Client: My target is kinase-associated lipoprotein B from Exiguobacterium, or possibly one domain of it: MNYIRFTYKTGKYFGRLFAERPQGLVVEVLAVEKHPTQGDLHQPNQVDVPLFHIRTALHQHEKITVSPSVVYAYDGEIPAYPDSLRQAFEKDVERLQNKNPQEDAFVRKCLENYKELETIYAKRWA

The starting binder is this nanobody: QVQLVESGGALVQPGGSLRLSCAASGFLVGFGNMRWYRQAPGKEREWVAGIRGVLATIKYEDSVKGRFTISRDDARNTVYLQMNSLKPEDTAVYYCAKKSYDPSPEGGDYWGQGTQVTVSS

Modelled complex:
Amino acid sequence: MNYIRFTYKTGKYFGRLFAERPQGLVVEVLAVEKHPTQGDLHQPNQVDVPLFHIRTALHQHEKITVSPSVVYAYDGEIPAYPDSLRQAFEKDVERLQNKNPQEDAFVRKCLENYKELETIYAKRWA
Amino acid sequence: QVQLVESGGALVQPGGSLRLSCAASGFLVGFGNMRWYRQAPGKEREWVAGIRGVLATIKYEDSVKGRFTISRDDARNTVYLQMNSLKPEDTAVYYCAKKSYDPSPEGGDYWGQGTQVTVSS
């Protein structure tokens, strides 16, 4: 199988190489491996930032250009995109729940983002 | 550290009602996969009801449908089991559990100590 794994803005994905360009590799999203981290990409793990962004995973078949340095060959099976999104969402929620969310304001804020994300994703994984 | 503390178990007559509570700490029940189980003497622990995720998806074991209602209060970080029309066969120790979303061994499950429900004349 000719799949790849790649990282984009803290999310991890399964995909395939679509094209090579002078500015990098164009990759196509096939499934979600890891959901993007919530919060400011420039100030991670901080709640006291000007804007605490809700970050969504890339859509199935979305094409993006990435550095070759974040692309790796993958010789395994990948889940269907809807299942992969649900699994990645739930796994990240569980990870955050294990980080003492009642006493960590950043973790609590990330979990609140997942409340909104679940409503956004409901049609994608149905 | 995750803790689950059940309460509300009592002796009750057939046809009666009880409300069990599961107070949680160390995580937020509103984002959890929360379940009630029960274990009668000499029997294996069996699943009773569950409430899962932010959308609060609810499922029941067939023998309790229409009699038991699972709910939660996110502000109090507490899960409830309202038990109506109780029968002697509902006699058991009732356990609250936080179950992993992922069935892999890496996802740890957490259990409370249990609360005794006895349905007898």
């Amino acid at each position: 199988m000719n799949y790849i794994r790649f990282t984009y803005k803290t999310g991890k994905y399964f995909g395939r190489l679509f094209a090579e360009r002078p500015q990098g590799l164009v990759v196509e999203v096939l499934a979600v491996e890891k959901h993007p981290t919530q919060g400011d990409l420039h100030q991670p793990n901080q709640v006291d930032v000007p804007l605490f962004h809700i970050r969504t995973a890339l859509h199935q078949h979305e094409k993006i250009t990435v550095s070759p340095s974040v692309v790796y060959a993958y010789d395994g099976e990948i889940p269907a995109y809807p299942d992969s999104l649900r699994q990645a969402f739930e796994k990240d929620v569980e990870r955050l729940q294990n980080k003492n969310p009642q006493e960590d304001a950043f973790v609590r804020k990330c979990l609140e983002n997942y409340k909104e994300l679940e409503t956004i994703y409901a049609k994608r994984w149905a | 550290q995750v803790q689950l503390v059940e309460s509300g178990g009592a002796l009750v007559q057939p046809g009666g009602s009880l409300r069990l509570s599961c107070a949680a700490s160390g995580f937020l029940v509103g984002f959890g996969n929360m379940r009630w189980y029960r274990q009668a003497p000499g029997k294996e622990r069996e699943w009773v009801a569950g409430i899962r995720g932010v959308l609060a998806t609810i499922k029941y074991e067939d023998s309790v449908k229409g009699r038991f209602t699972i709910s939660r209060d996110d502000a109090r970080n507490t899960v409830y089991l309202q038990m109506n029309s109780l029968k002697p066969e509902d006699t058991a120790v009732y356990y609250c559990a936080k179950k992993s979303y992922d069935p892999s061994p890496e996802g740890g499950d957490y259990w409370g100590q249990g609360t005794q429900v006895t349905v007898s004349s």

Where do they meet?

Consultant: Mostly along a helical, highly charged surface. The nanobody's CDR1 loop lies against target Gln97, Leu111 and Lys115, CDR2 reaches target Glu90 and Glu118, and CDR3 meets target Glu90, Lys91 and Glu94. Numbering is sequential along each chain, not by an antibody scheme. All structures and outcomes here are computed estimates, and none has been measured.

Client: What does p.Gly107Tyr do in the first round?

Consultant: Predicted affinity rises. Gly107 in CDR3 only grazes target Glu94, whereas tyrosine rests against target Glu94, Arg95 and Asn98. Binder Lys98 also gains a salt bridge to target Glu94. The ring probably covers surface that glycine cannot reach. This variant becomes the parent sequence, the best so far and the basis for comparison.

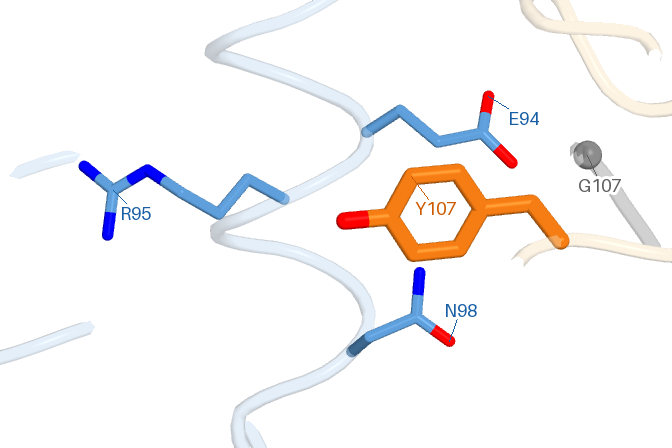
Replacement p.Gly107Tyr beside target Glu94, Arg95 and Asn98, with the old residue gray, the new one orange and target residues blue. These views use one predicted model apiece and draw its polar contacts as dashes; a bond that most other predictions lack is treated as absent in the text.

Client: What about p.Arg52Tyr with p.Tyr107Lys?

Consultant: The pair is predicted to be damaging, so the parent sequence stays. It removes the salt bridge from CDR2 Arg52 to target Glu90, along with the ring lying against target Glu94, Arg95 and Asn98. Either loss could matter, and the variant cannot be placed reliably enough to describe new contacts.

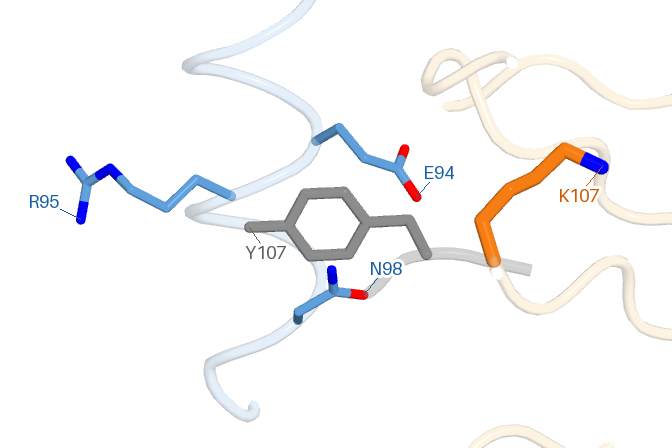
Replacement p.Tyr107Lys near target Glu94, Arg95 and Asn98.

Client: And p.Leu28Glu, in CDR1?

Consultant: Predicted affinity falls sharply, and the replacement is set aside. Binder Leu28 touches target Pro101 and makes a backbone hydrogen bond to target Gln97. Trading a nonpolar contact for a charge may be costly in this version of the loop, though the glutamate's position is uncertain.

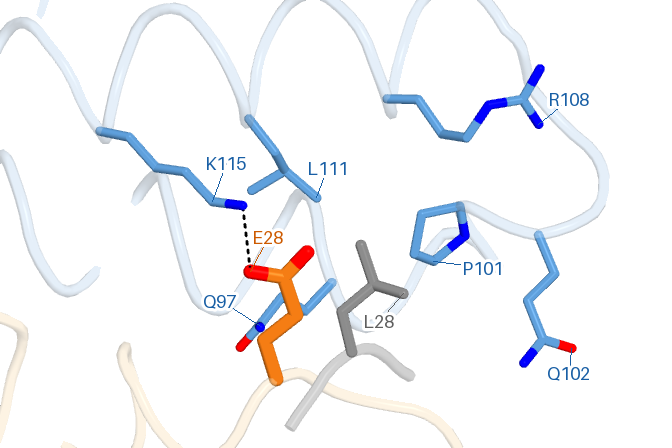
Replacement p.Leu28Glu near target Gln97, Pro101, Gln102 and Arg108.

Client: Suppose p.Leu28Glu comes with p.Gly30Ile?

Consultant: That is inferior to the parent sequence by the score, and neither is kept. The leucine that meets target Pro101 is again removed, while binder Gly30 has no consistent contact to lose. Without a dependable model of the complex, I cannot say what isoleucine touches.

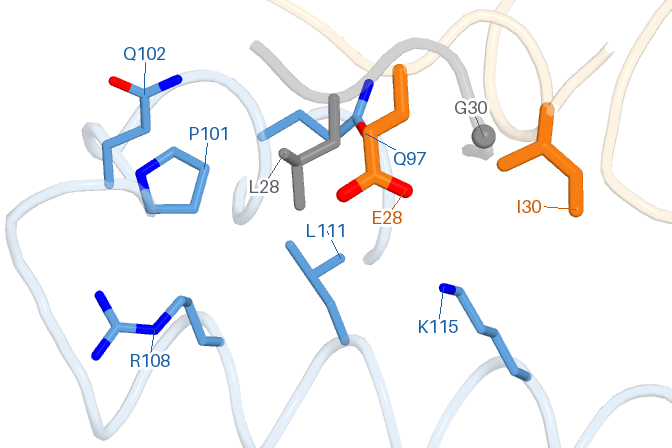
Replacements p.Leu28Glu and p.Gly30Ile near target Gln97, Pro101, Arg108 and Lys115.

Client: How do p.Phe27His and p.Ser100Tyr fare together?

Consultant: They are predicted to be severely damaging and are dropped. In the parent sequence, CDR1 Phe27 leans on target Gln97, and CDR3 Ser100 just reaches target Glu94. Histidine may pack less well, or tyrosine may be too bulky, but the variant has no trustworthy placement to settle the matter.

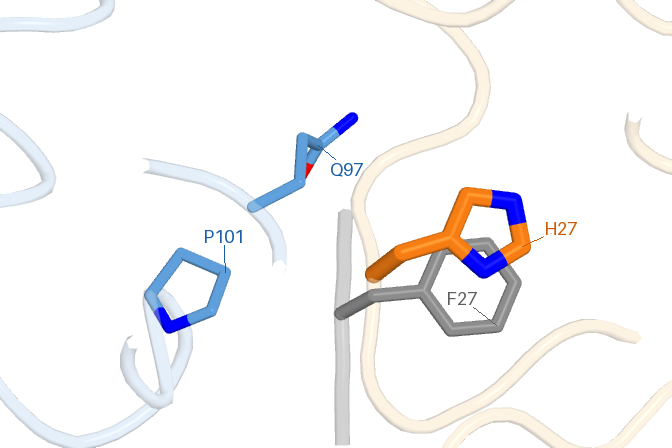
Replacement p.Phe27His beside target Gln97 and Pro101.

Client: What happens with p.Leu55Lys and p.Lys98His?

Consultant: Predicted affinity falls steeply, leaving the parent sequence unchanged. CDR2 Leu55 sits against target Glu118, and CDR3 Lys98 pairs with target Glu94. Histidine is shorter than lysine and mostly neutral, so a lost salt bridge is plausible. However, the new contacts are unresolved, and either replacement could be responsible.

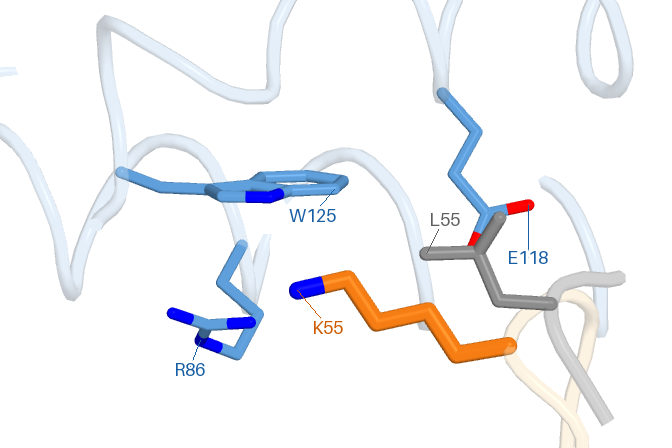
Replacement p.Leu55Lys with target Arg86, Glu118 and Trp125.

Client: And p.Gly26Asn with p.Phe31Gln?

Consultant: By the score, this CDR1 pair is far inferior and is discarded. Binder Gly26 makes a backbone hydrogen bond to target Gln102, while binder Phe31 covers target Leu111 and Lys115. Glutamine probably suits that nonpolar patch poorly, and asparagine could restrict the backbone. No reliable arrangement emerges to test either idea.

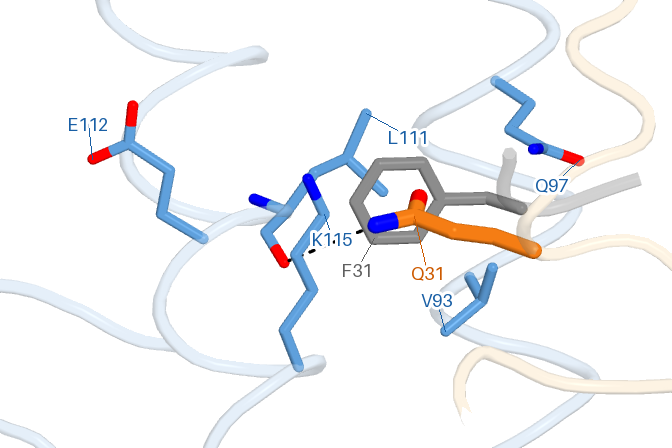
Replacement p.Phe31Gln near target Val93, Gln97, Leu111 and Lys115.

Client: What does p.Gly30Glu do alone?

Consultant: It is predicted to be advantageous and joins the parent sequence. Where glycine has no lasting contact, this CDR1 glutamate lies against target Lys115 and forms a salt bridge with it. That attraction apparently outweighs two new like-charge approaches: binder Glu30 near target Glu112, and binder Arg52 near target Arg86.

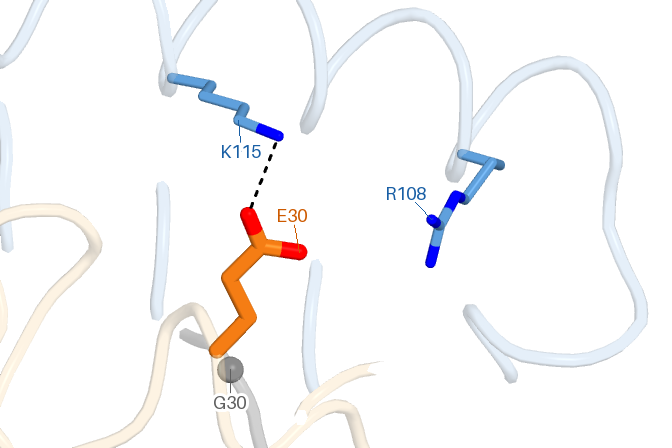
Replacement p.Gly30Glu with target Arg108 and Lys115.

Client: On that background, what about p.Leu28Glu with p.Pro105Val?

Consultant: Predicted affinity rises, and both are carried forward. By now binder Leu28 contacts target Gln97, Pro101, Gln102 and Arg108, whereas glutamate merely brushes Gln97. Neither proline nor valine at CDR3 position 105 holds a target contact.

The nanobody also shifts. Its Phe31 gains packing against target Val93 and Gln97, and its Arg52 against target Arg86. Meanwhile, its Gly26 loses the hydrogen bond to target Gln102, and its Asp102 and Tyr107 lose packing against target Lys91 and Glu94, respectively. Since p.Leu28Glu fares poorly in earlier rounds, its effect may depend on context, but neither replacement can take sole credit.

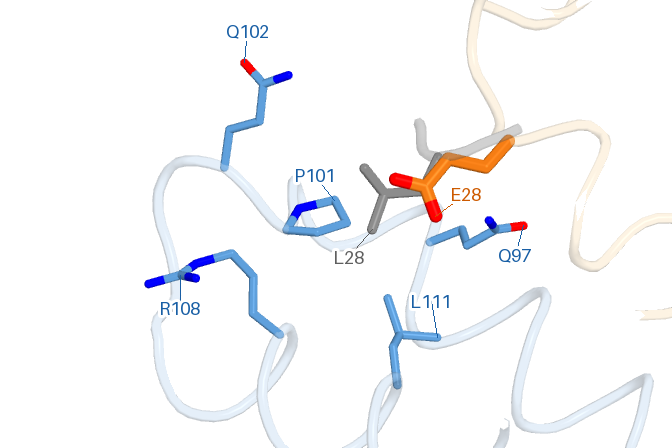
Replacement p.Leu28Glu among target Gln97, Pro101, Gln102, Arg108 and Leu111.

Client: How about p.Val54Thr with p.Tyr101Ser?

Consultant: That round is predicted to be very damaging, so neither stays. CDR3 Tyr101 spreads across target Gln87, Glu90 and Lys91 and hydrogen-bonds to Glu90. Serine keeps only the packing against target Glu90 and a backbone hydrogen bond to target Glu94. In CDR2, threonine preserves valine's contacts with target Lys115 and Glu118 and adds a hydrogen bond to the latter, although binder Leu55 loses its backbone bond there. Binder Glu28 gains contacts with target Gln97. The missing ring is a likely cause, though this pair does not isolate it.

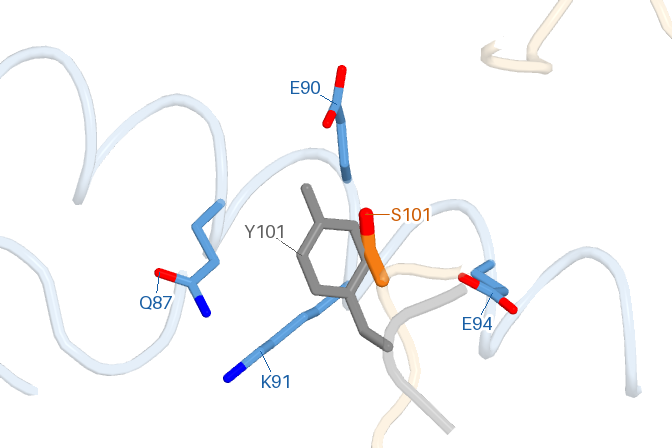
Replacement p.Tyr101Ser against target Gln87, Glu90, Lys91 and Glu94.

Client: And p.Tyr101Ala by itself?

Consultant: Predicted affinity falls, and tyrosine remains. Alanine touches target Glu90, Lys91 and Glu94 and retains the backbone bond, but gives up target Gln87 and the hydrogen bond to target Glu90. Binder Ser100 also loses its hydrogen bond to target Glu94. Gains elsewhere, including a salt bridge from binder Asp102 to target Lys91, seem unable to make up for the ring and its hydroxyl.

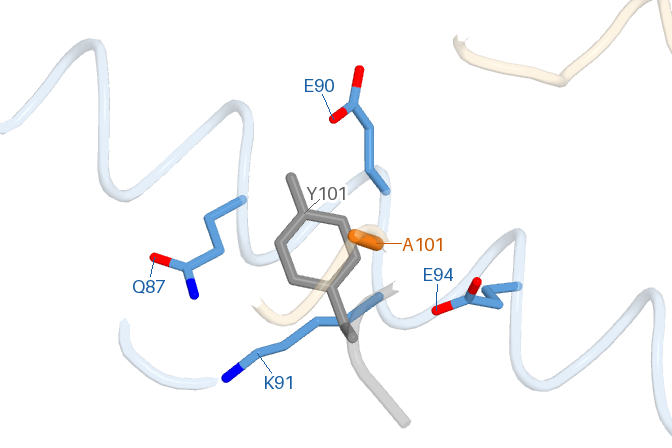
Replacement p.Tyr101Ala against target Gln87, Glu90, Lys91 and Glu94.

Client: What is the effect of p.Pro103Glu?

Consultant: It is far inferior by the score and is not adopted. CDR3 Pro103 has no persistent target contact, and the variant's placement is uncertain, so contacts do not explain this result.

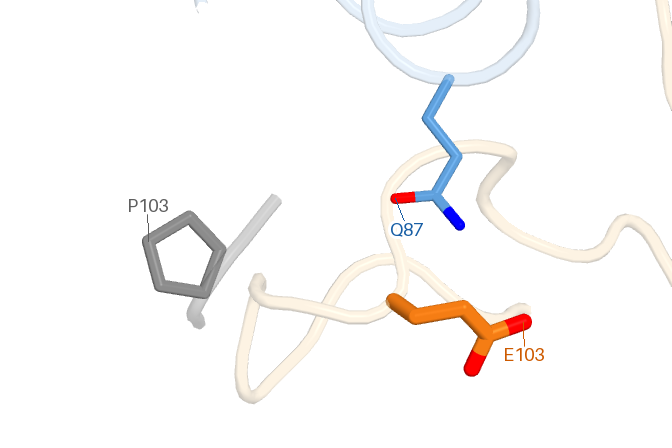
Replacement p.Pro103Glu near target Gln87, with the variant overlaid on the parent sequence's pose.

Client: What about a neutral residue there, p.Pro103Asn?

Consultant: Predicted affinity again falls heavily, so proline stays. There is no clear contact to lose and no dependable new complex to inspect. Because charged and neutral replacements both suffer, I infer that proline's rigid backbone helps shape CDR3.

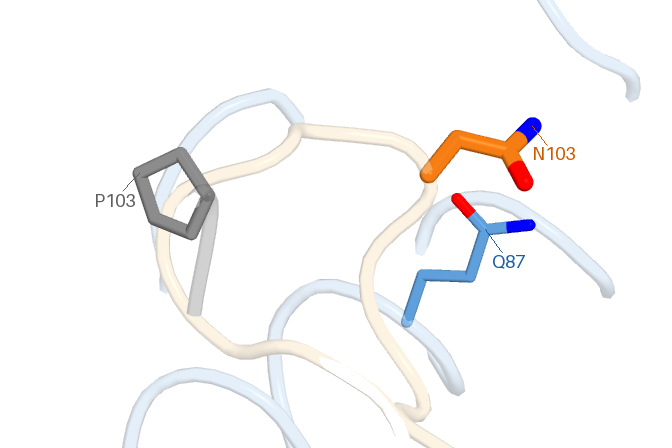
Replacement p.Pro103Asn near target Gln87, with the variant overlaid on the parent sequence's pose.

Client: How do p.Val54His and p.Asp109Leu fare?

Consultant: Together they are superior by the score and enter the parent sequence. Like valine, binder His54 rests on target Lys115 and makes a backbone hydrogen bond to target Glu118. CDR3 position 109 has no regular target contact before or after. Elsewhere, binder Glu28 gains packing and hydrogen bonds with target Gln97. The benefit may be indirect, since contacts at the replaced positions do not explain it.

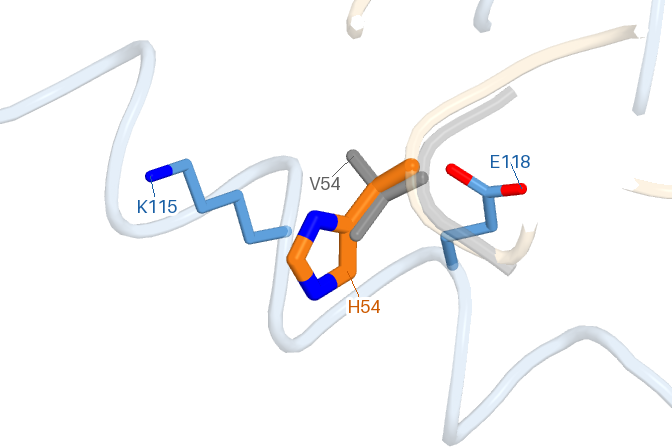
Replacement p.Val54His beside target Lys115 and Glu118.

Client: And p.Tyr101Glu?

Consultant: It is predicted to be strongly damaging and is not kept. It removes the ring spanning target Gln87, Glu90 and Lys91, and would put a negative charge near target Glu90 and Glu94. Repulsion probably compounds the lost packing, though the variant cannot be positioned with confidence.

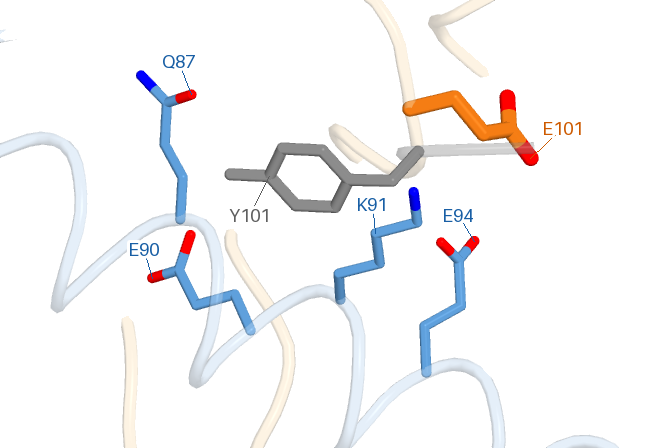
Replacement p.Tyr101Glu near target Gln87, Glu90, Lys91 and Glu94, with the variant overlaid on the parent sequence's pose.

Client: Which design ranks highest overall?

Consultant: The one carrying p.Leu28Glu, p.Gly30Glu, p.Val54His, p.Pro105Val, p.Gly107Tyr and p.Asp109Leu. It is far superior to the start by the score, and its interface is confidently predicted.

Its sequence is: QVQLVESGGALVQPGGSLRLSCAASGFEVEFGNMRWYRQAPGKEREWVAGIRGHLATIKYEDSVKGRFTISRDDARNTVYLQMNSLKPEDTAVYYCAKKSYDPSVEYGLYWGQGTQVTVSS

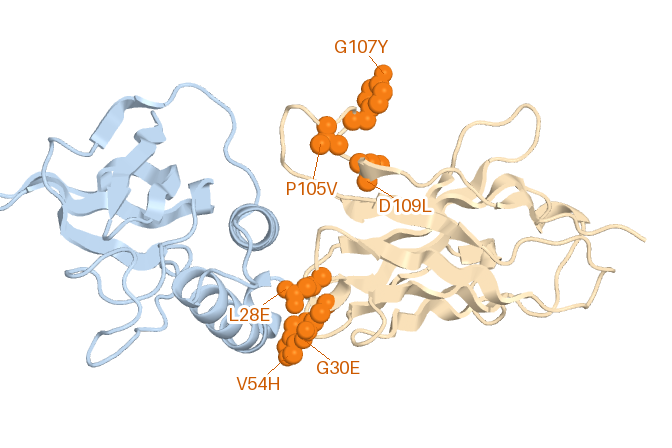
The whole final complex, with the target pale blue, the binder pale orange and side chains that differ from the start as orange spheres.

Client: So what does this target want from a binder?

Consultant: The predictions favor aromatic packing surrounded by matched charges. On the binder, that means Phe31 against target Val93, Gln97, Leu111 and Lys115, and Tyr101 across target Gln87, Glu90 and Lys91. Positive binder residues Arg52 and Lys98 pair with target Glu90 and Glu94, respectively. Negative binder residues Glu30 and Glu28 pair with target Lys115 and Arg108, although Glu28 is favored only in designs that also carry Glu30 and Val105.

Binder His54 and Leu55 make backbone hydrogen bonds to target Glu118, and the binder's small, polar Ser100 bonds to target Glu94. Tyrosine is favored over glycine at binder position 107, though its early contacts do not persist in the final model.

The predictions argue against shrinking binder Tyr101, making it acidic, or replacing binder Pro103 with a flexible polar residue. More tentatively, because the evidence comes from paired replacements, they discourage giving up the ring at binder position 31 or the positive charges at 52 and 98.